The binder covered a largely hydrophobic surface of an HTH arsR-type domain-containing protein from Bacillus, made up of a strand near the N terminus, the helix that follows it and the C-terminal helix. The binder itself was a mostly helical minibinder of 93 residues. All structures and binding effects described here, however plausible, were computed rather than measured.

Target sequence: MPKAFYMNINDYERPADILRMLGHPMRLMIVRELISKGPLNVSELQKLLRVPQSTMSQQLIKLKQFKMVSYERKGNEIYYKVSDEKVIESMKELECLQQWT

Starting binder sequence: SLFKEVGGEGVRRLRKQLSPIMSEKDFYEILDEAARRLGFDPNDPKAVIEFGRHLARKSGAILLMMVDFNKKNKTHIITEDQIINIIVDAIRQ

This is the structural model for those sequences.
């Protein structure tokens, strides 16, 4: 009789979402810059990544929707940051695996 | 199992990811069988080290494939054979 395991989908939903979100090249680069350079607004991210504002906004909306980034308002500017330790740890693991492949 | 001794970072990461759902014994039995199906002798330290490097490269993909399998089939149950097939498929990619 083959062994079967209980893999509660709800317990793995967050790690899976993080891995899927970071599997997109643009989102990976945005998250890397936010972890490395701290809170950044859209204009700063556009300059660093050299992408159109509409492209940046679409990716930031998705990252915010999946709680990959948080933000705070400072004056008239919105600054994005990464504060979820699971996101930071997942990024470190992805960078380590890329070095070994 | 030699995977516990010399399997490396790929084995340790996958073990951590799967520890909530399976025992240490079941985990290493699964790795031994996946290795055998891919032509790696789990009793040969050189083969185990090389397989561990494949696991390191594919550990994220393996987890996602397991989650996607359960979501597609609307189940919280995954069998030993299904996990072995997922590992083998991920490494062959």
């Amino acid at each position: 009789m083959p062994k079967a395991f209980y893999m509660n989908i709800n317990d793995y939903e967050r790690p899976a979402d993080i891995l899927r979100m970071l599997g997109h090249p643009m989102r990976l680069m945005i998250v890397r810059e936010l972890i490395s350079k701290g809170p950044l607004n859209v204009s700063e991210l556009q300059k660093l990544l050299r992408v159109p504002q509409s492209t940046m906004s679409q990716q930031l909306i998705k990252l915010k929707q999946f709680k990959m980034v948080s933000y705070e308002r400072k004056g008239n500017e919105i600054y994005y940051k990464v504060s979820d330790e699971k996101v930071i740890e997942s990024m470190k693991e992805l960078e380590c695996l890329q070095q070994w492949t | 199992s030699l995977f516990k001794e010399v399997g490396g970072e790929g084995v340790r990461r996958l073990r951590k990811q799967l520890s909530p759902i399976m025992s240490e014994k079941d985990f290493y039995e699964i790795l031994d069988e996946a290795a055998r199906r891919l032509g790696f002798d789990p009793n040969d330290p050189k083969a185990v080290i090389e397989f561990g490097r494949h696991l390191a490269r594919k550990s994220g993909a393996i987890l996602l494939m397991m989650v996607d399998f359960n979501k597609k089939n609307k189940t919280h149950i995954i069998t030993e054979d299904q996990i072995i097939n997922i590992i083998v498929d991920a490494i062959r990619q």

At the start, binder His76, Ile78 and Glu80 made backbone hydrogen bonds with target Met7, Phe5 and Lys3, respectively. The binder's fourth helix lay against target Tyr12, Ala16, Leu19 and Arg20, and its second helix reached target Leu97. Each round made swaps in the working design, the best binder up to that point, and was judged against it.

## Round 1: position 59

Swapping serine 59 to alanine left predicted binding essentially unchanged. Neither side chain at this fourth-helix position held a steady contact with the target, so the hydroxyl appeared dispensable. Binder Glu9 gained a contact with target Trp100, but the swap was not kept.

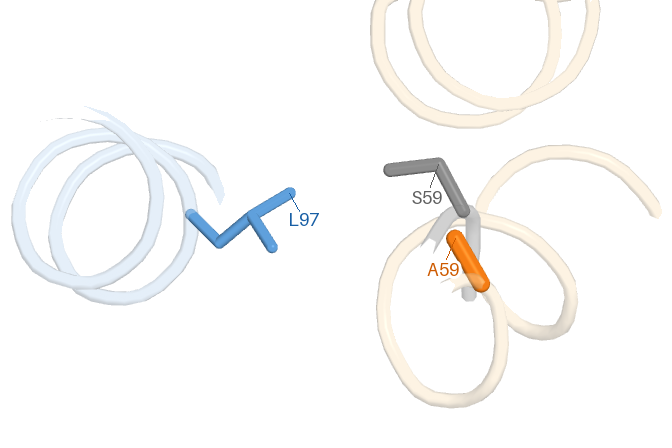
Serine 59 to alanine near target Leu97, with the old side chain gray, the new one orange and the target blue. The close-ups each come from a single predicted structure, whose polar contacts are dashed; the discussion ignores those that don't recur across predictions.

## Round 2: positions 56, 64 and 77

Alanine 56 to glutamate, leucine 64 to lysine and isoleucine 77 to glutamine together gave a far poorer predicted binder, which could not be placed reliably on the target. Leu64 had rested against target Ala16, Leu19 and Arg20, Ile77 had covered target Tyr6, and Ala56 had grazed target Leu97. Putting charged or polar groups at these nonpolar positions probably made them costly to bury.

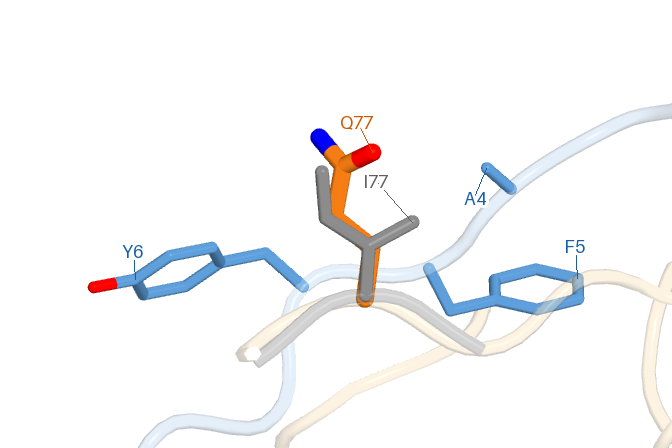
Isoleucine 77 to glutamine beside target Ala4, Phe5 and Tyr6, with the old binder laid onto the new pose.

## Round 3: positions 17, 30 and 63

With glutamine 17 to phenylalanine, isoleucine 30 to lysine and leucine 63 to tyrosine, the modelled interface deteriorated severely, and no dependable binding geometry emerged. Ile30 had packed against target Phe5 and Leu63 against target Tyr12 and Leu19, while the backbone of Gln17 had hydrogen-bonded to that tyrosine. A charge beside Phe5 or crowding by two new rings could have been responsible.

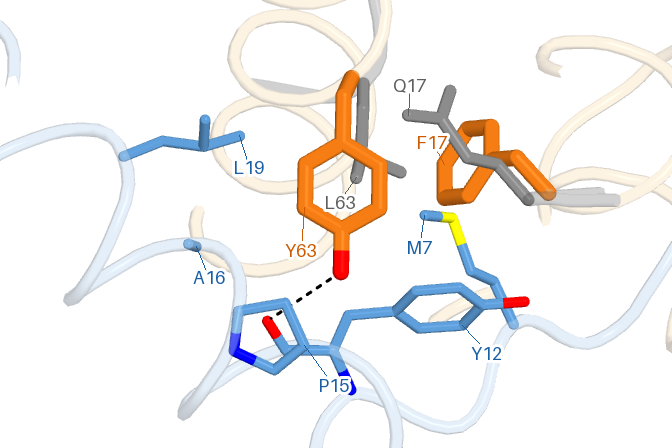
Leucine 63 to tyrosine and glutamine 17 to phenylalanine among target Met7, Tyr12, Pro15, Ala16 and Leu19.

## Round 4: position 13

Swapping arginine 13 to phenylalanine was predicted to boost binding greatly. From the second helix, arginine had contacted only target Leu97, whereas the ring lay against target Leu19, Glu93 and Leu97, bridging two helices. A rigid, uncharged ring probably suited the leucines better than a flexible, charged chain did. Binder Glu9 also gained contacts with target Cys96 and Trp100, and binder Asn70 hydrogen-bonded to the backbone of target Met7. This variant became the working design.

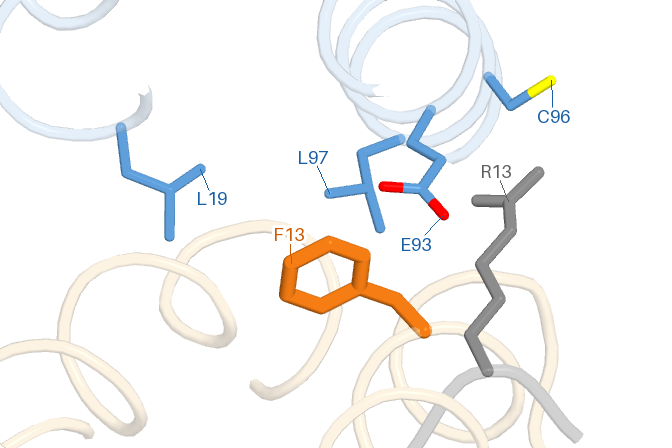
Arginine 13 to phenylalanine with target Leu19, Glu93, Cys96 and Leu97.

## Round 5: position 56

For alanine 56 to isoleucine, the predicted effect was negative. Both residues packed against target Trp100 from the fourth helix. Elsewhere, binder Lys16 reached target Glu93 and binder Glu9 lost target Cys96. The larger, branched side chain may have nudged the target's C-terminal helix, though the contacts gave no clear cause. Alanine was retained.

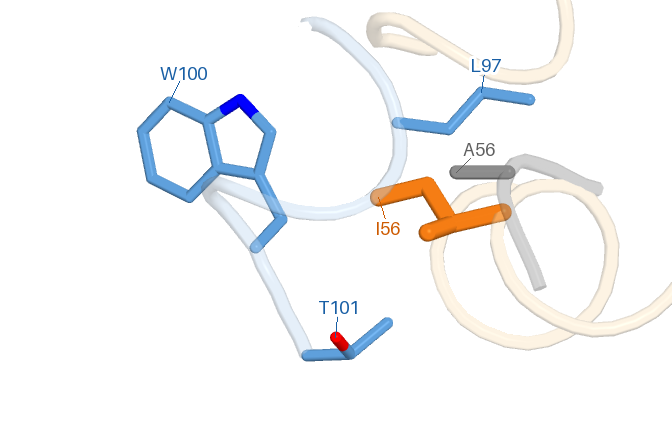
Alanine 56 to isoleucine near target Leu97, Trp100 and Thr101.

## Round 6: positions 9, 53 and 83

Glutamate 9 to aspartate, arginine 53 to tyrosine and isoleucine 83 to leucine were jointly predicted to diminish binding. The shorter Asp9 kept target Cys96 but exchanged Trp100 for Leu97, and Tyr53 lost arginine's faint contact with the target's C terminus. Leu83 no longer held target Phe5, and binder Asn70 and Ile78 lost their contacts with target Met7. Looser packing along the strand may have contributed.

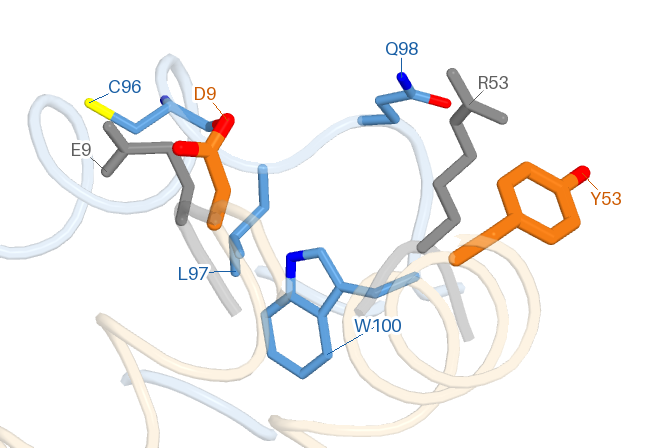
Glutamate 9 to aspartate and arginine 53 to tyrosine near target Cys96, Leu97, Gln98 and Trp100.

## Round 7: positions 13, 53 and 76

Combining phenylalanine 13 to arginine, arginine 53 to glutamate and histidine 76 to glutamine had a strongly negative predicted effect. Arg13 hydrogen-bonded to the backbone of target Glu93 but left target Leu19 and Leu97. Glu53 met target Trp100, and Gln76 kept histidine's hydrogen bonds while adding one to target Tyr6. Given round 4, losing the phenylalanine was the likeliest cause.

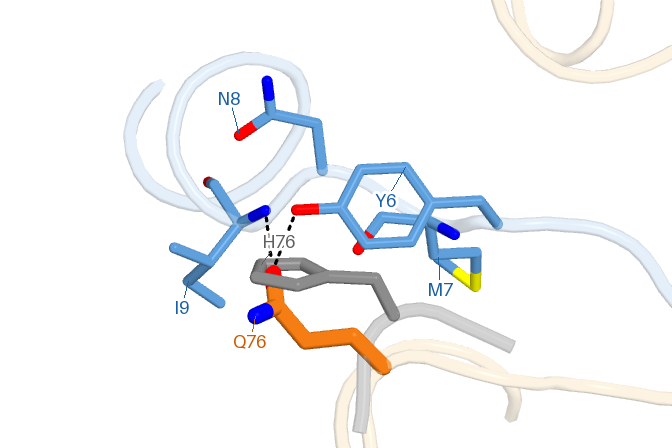
Histidine 76 to glutamine alongside target Tyr6, Met7, Asn8 and Ile9.

## Round 8: position 67

Changing valine 67 to leucine produced a poorer predicted binder. Valine, in the fourth helix, had touched both target Tyr12 and Ala16, while leucine reached only Tyr12 despite its extra carbon. Shape seemed to matter more here than added hydrophobicity, and valine stayed.

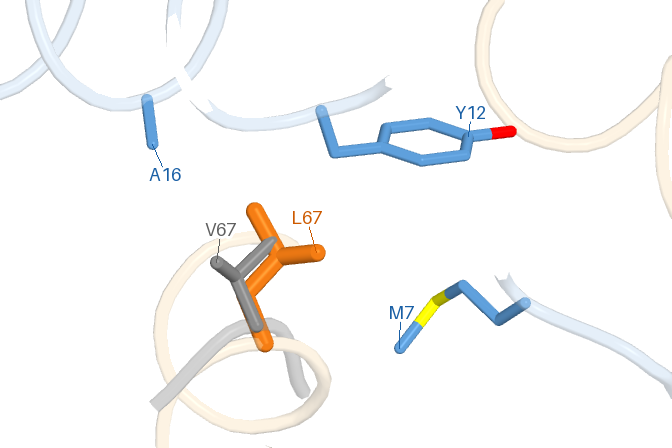
Valine 67 to leucine with target Met7, Tyr12 and Ala16.

## Round 9: positions 21, 56 and 68

Isoleucine 21 to methionine, alanine 56 to tryptophan and aspartate 68 to glutamate were predicted to diminish binding sharply, leaving the binder's placement uncertain. Ile21 had nestled among target Phe5, Tyr6, Met7 and Tyr12, Ala56 had touched target Trp100, and Asp68 had formed a salt bridge with target Arg20. Excess bulk at position 56 would agree with round 5, but either of the other swaps could also have spoiled the fit.

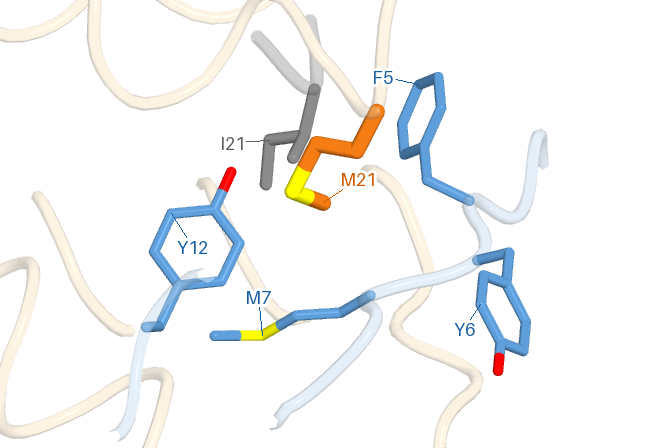
Isoleucine 21 to methionine among target Phe5, Tyr6, Met7 and Tyr12.

## Round 10: positions 13, 17 and 76

After phenylalanine 13 to arginine, glutamine 17 to serine and histidine 76 to glutamine, the modelled interface deteriorated greatly. Of the ring's target partners, Arg13 retained only Leu97. Ser17 preserved the backbone hydrogen bond to target Tyr12 and Gln76 behaved as in round 7, while binder Asn70 and Ile78 lost contact with target Met7. The missing ring was again the leading explanation.

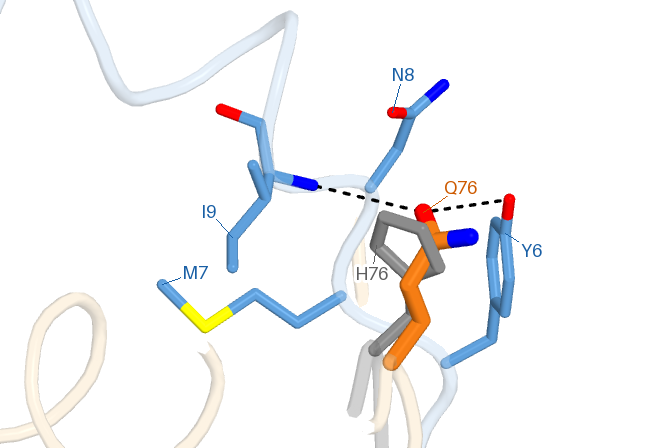
Histidine 76 to glutamine next to target Tyr6, Met7, Asn8 and Ile9.

## Round 11: positions 13, 17 and 70

The variant carrying phenylalanine 13 to arginine, glutamine 17 to methionine and asparagine 70 to valine was a much poorer predicted binder. Arg13 made a salt bridge and a hydrogen bond with target Glu93 but missed target Leu19. Met17 kept the backbone bond to target Tyr12, and Val70 replaced a hydrogen bond to target Met7 with packing. Even a paired arginine apparently could not stand in for phenylalanine.

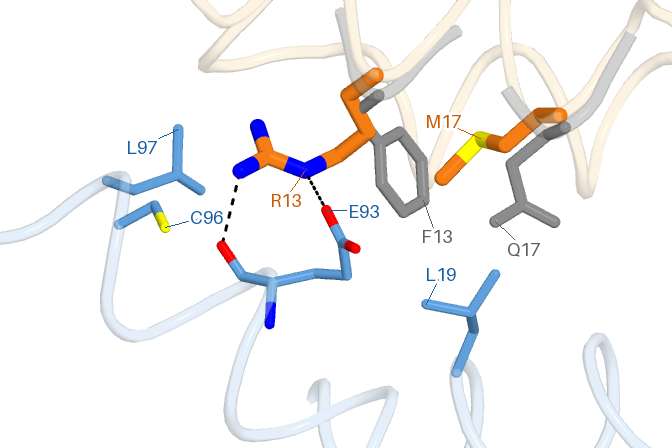
Phenylalanine 13 to arginine and glutamine 17 to methionine with target Leu19, Glu93, Cys96 and Leu97.

## Round 12: position 77

The predicted effect of isoleucine 77 to valine was neutral. In the binder's short strand, isoleucine had lain against target Tyr6, whereas valine only brushed target Ala4 and Phe5. Both are beta-branched residues that favor strands, which may have mattered more than the tyrosine contact. The working design kept isoleucine.

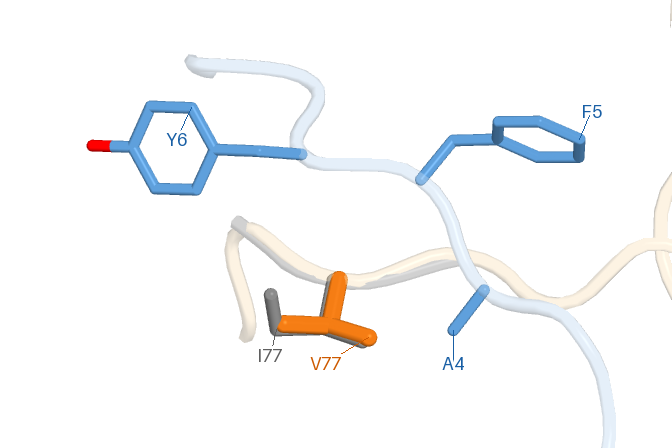
Isoleucine 77 to valine beside target Ala4, Phe5 and Tyr6.

## Round 13: positions 21, 70 and 76

With isoleucine 21 to valine, asparagine 70 to valine and histidine 76 to asparagine, the modelled interface improved. Val21, in the second helix, gave up target Tyr6 but kept Phe5, Met7 and Tyr12. Val70, in the fourth helix, lost asparagine's hydrogen bond but packed against both target Met7 and Ile9. In the following loop, Asn76 released target Asn8 and Ile9 and lay against Tyr6 and Met7, preserving the backbone pairing.

Binder Val67 shifted from target Ala16 to Ile9, while binder Leu63 and Ile78 lost target Leu19 and Met7, respectively. A snugger nonpolar fit around target Met7 and Ile9 may have outweighed the losses, although no swap was tested alone. All three entered the working design.

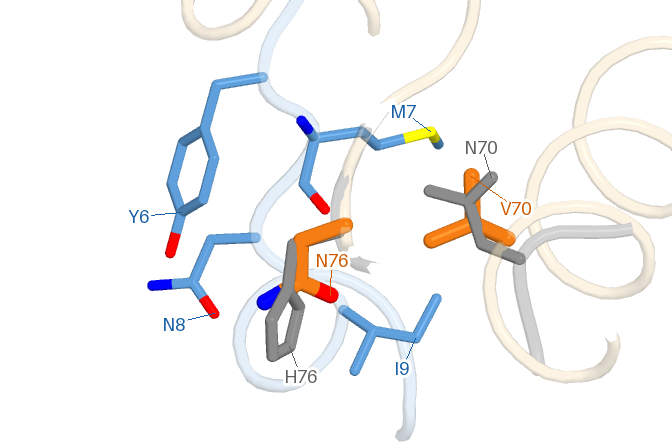
Histidine 76 to asparagine and asparagine 70 to valine along target Tyr6, Met7, Asn8 and Ile9.

## Round 14: position 26

Swapping aspartate 26 to tryptophan made no appreciable difference to predicted binding. This third-helix position still touched target Lys3 and Phe5, but the lysine lost its salt bridges to both binder Asp26 and Glu29. The broad ring may have compensated for the lost charge pairing. The swap was not carried forward.

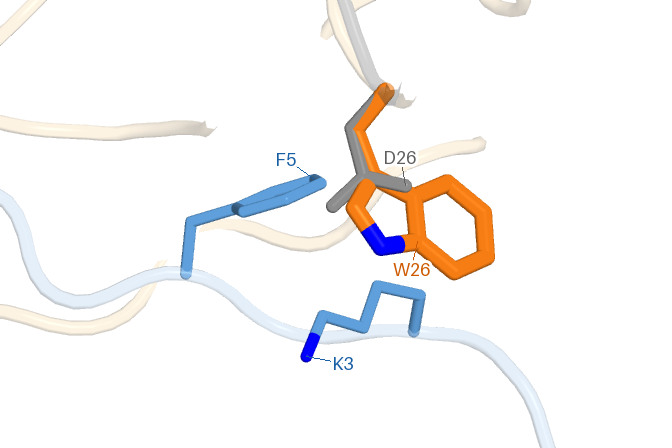
Aspartate 26 to tryptophan with target Lys3 and Phe5.

## Round 15: position 6

Valine 6 to phenylalanine was predicted neither to boost nor to diminish binding. Both side chains merely skimmed target Trp100 from the first helix, suggesting that the position was too peripheral for a ring to help. Valine remained.

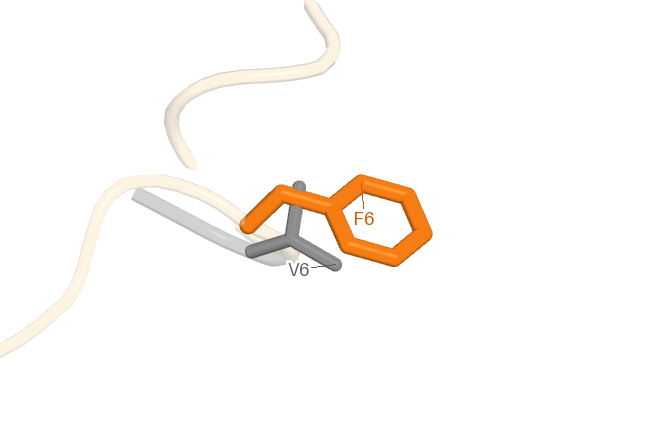
Valine 6 to phenylalanine, with no target residue close enough to be drawn.

## Round 16: positions 18, 59 and 64

Leucine 18 to lysine, serine 59 to threonine and leucine 64 to valine yielded a far poorer predicted binder with no trustworthy bound arrangement. Leu18 and Ser59 had made only glancing contact with target Tyr12 and Leu97, respectively, while Leu64 had spanned target Ala16, Leu19 and Arg20. Valine may have been too short for that role, and the new charge or the two beta-branched residues could have unsettled the binder's helices.

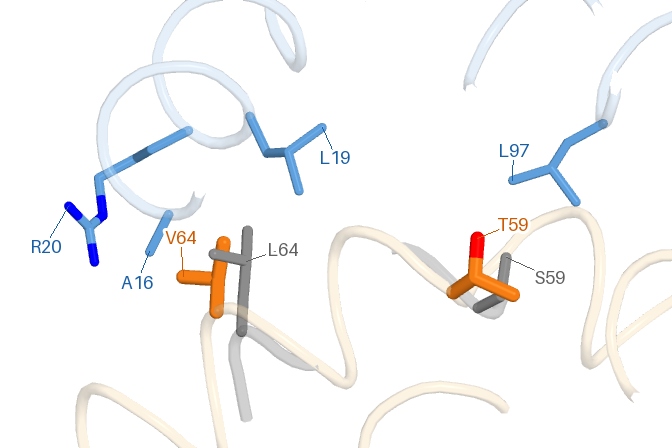
Leucine 64 to valine and serine 59 to threonine near target Ala16, Leu19, Arg20 and Leu97.

## Round 17: positions 26, 70 and 83

For aspartate 26 to asparagine, valine 70 to lysine and isoleucine 83 to methionine, the predicted effect was strongly negative. Asn26 reduced the salt bridge with target Lys3 to a hydrogen bond, Lys70 lost target Met7, and Met83 lost target Phe5. Binder Lys71 also came near the like-charged target Arg20. Since round 14 had tolerated losing the salt bridge, disrupted hydrophobic packing seemed the likelier cause.

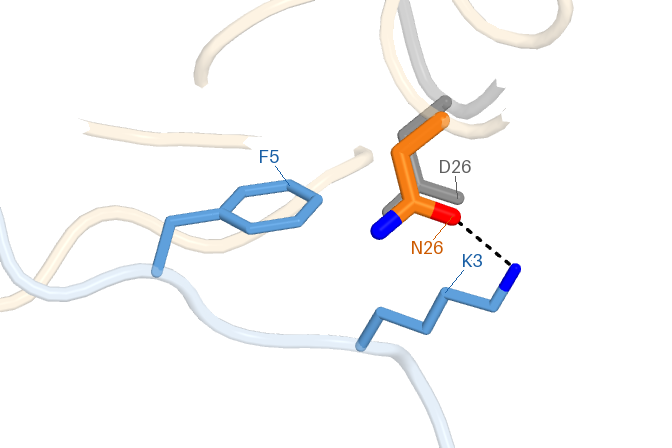
Aspartate 26 to asparagine with target Lys3 and Phe5.

## Round 18: positions 9, 17 and 53

Together, glutamate 9 to valine, glutamine 17 to methionine and arginine 53 to leucine were predicted to diminish binding. Val9 kept target Trp100 and traded Cys96 for Leu97, Met17 retained the backbone bond to target Tyr12, and Leu53 scarcely reached Trp100. These modest changes did not explain the decline.

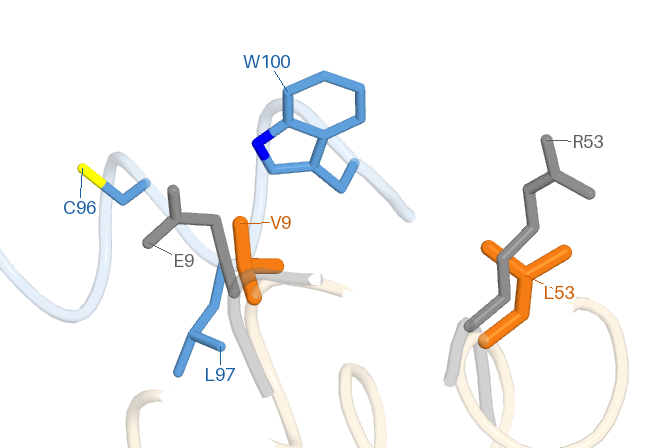
Glutamate 9 to valine and arginine 53 to leucine near target Cys96, Leu97 and Trp100.

## Round 19: positions 17, 67 and 76

Following glutamine 17 to tryptophan, valine 67 to phenylalanine and asparagine 76 to serine, the modelled interface deteriorated. Trp17 added contact with target Pro15 and a hydrogen bond to target Glu93, and Phe67 extended to target Glu13 and Ala16. However, Ser76 stopped packing against target Met7, binder Leu63 moved from target Tyr12 to Leu19, and binder Glu9 lost target Cys96. The rings may have won their contacts at the expense of the surrounding fit, consistent with round 8.

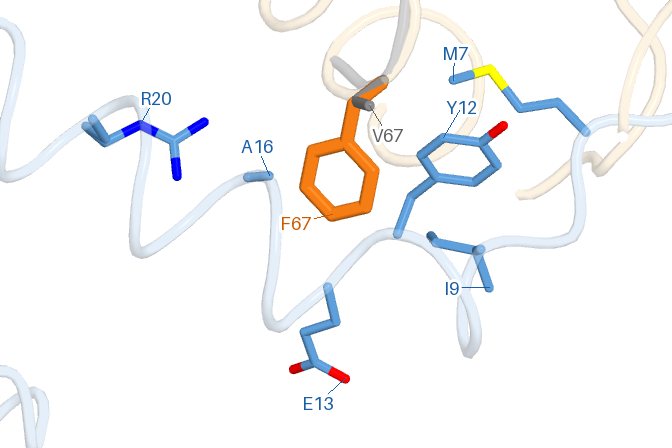
Valine 67 to phenylalanine among target Met7, Ile9, Tyr12, Glu13, Ala16 and Arg20.

## The resulting design

The best design overall came from round 13 and was a far better predicted binder than the start, with a confidently modelled interface. It carried arginine 13 to phenylalanine, isoleucine 21 to valine, asparagine 70 to valine and histidine 76 to asparagine.

Final binder sequence: SLFKEVGGEGVRFLRKQLSPVMSEKDFYEILDEAARRLGFDPNDPKAVIEFGRHLARKSGAILLMMVDFVKKNKTNIITEDQIINIIVDAIRQ

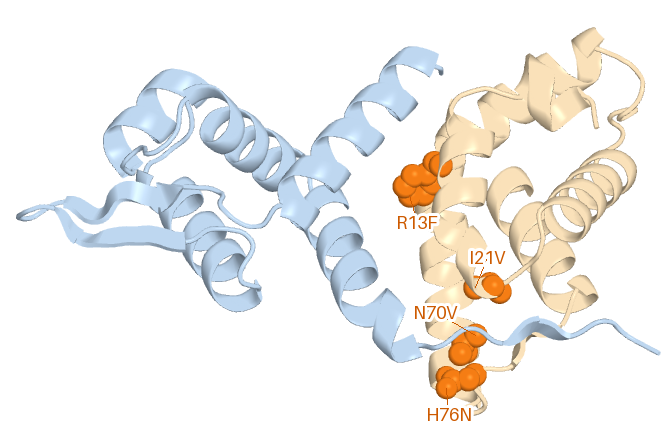
The whole final complex, with the target pale blue, the binder pale orange and the side chains that differ from the start as orange spheres.

Most clearly, the predictions favored phenylalanine over arginine at binder position 13, against target Glu93 and Leu97. They also favored nonpolar cover for the target's N-terminal segment, with binder Val21, Met22, Ile30 and Ile83 around target Phe5, and Met66 and Val70 over target Met7. Binder Leu63, Leu64 and Val67 supplied aliphatic packing on the adjoining target helix. Around this core, binder positions 76, 78 and 80 paired with the target backbone, and salt bridges joined binder Asp26 and Glu29 to target Lys3, binder Asp68 to target Arg20, and binder Lys16 to target Glu89 and Glu93.

The predictions disfavored enlarging binder Ala56 or Val67. Less certainly, because those swaps came in groups, they also disfavored lysine at positions 30, 64 and 70 and replacing Ile83. Overall, they favored hydrophobic side chains sized to their sites over extra bulk or charge within the interface core.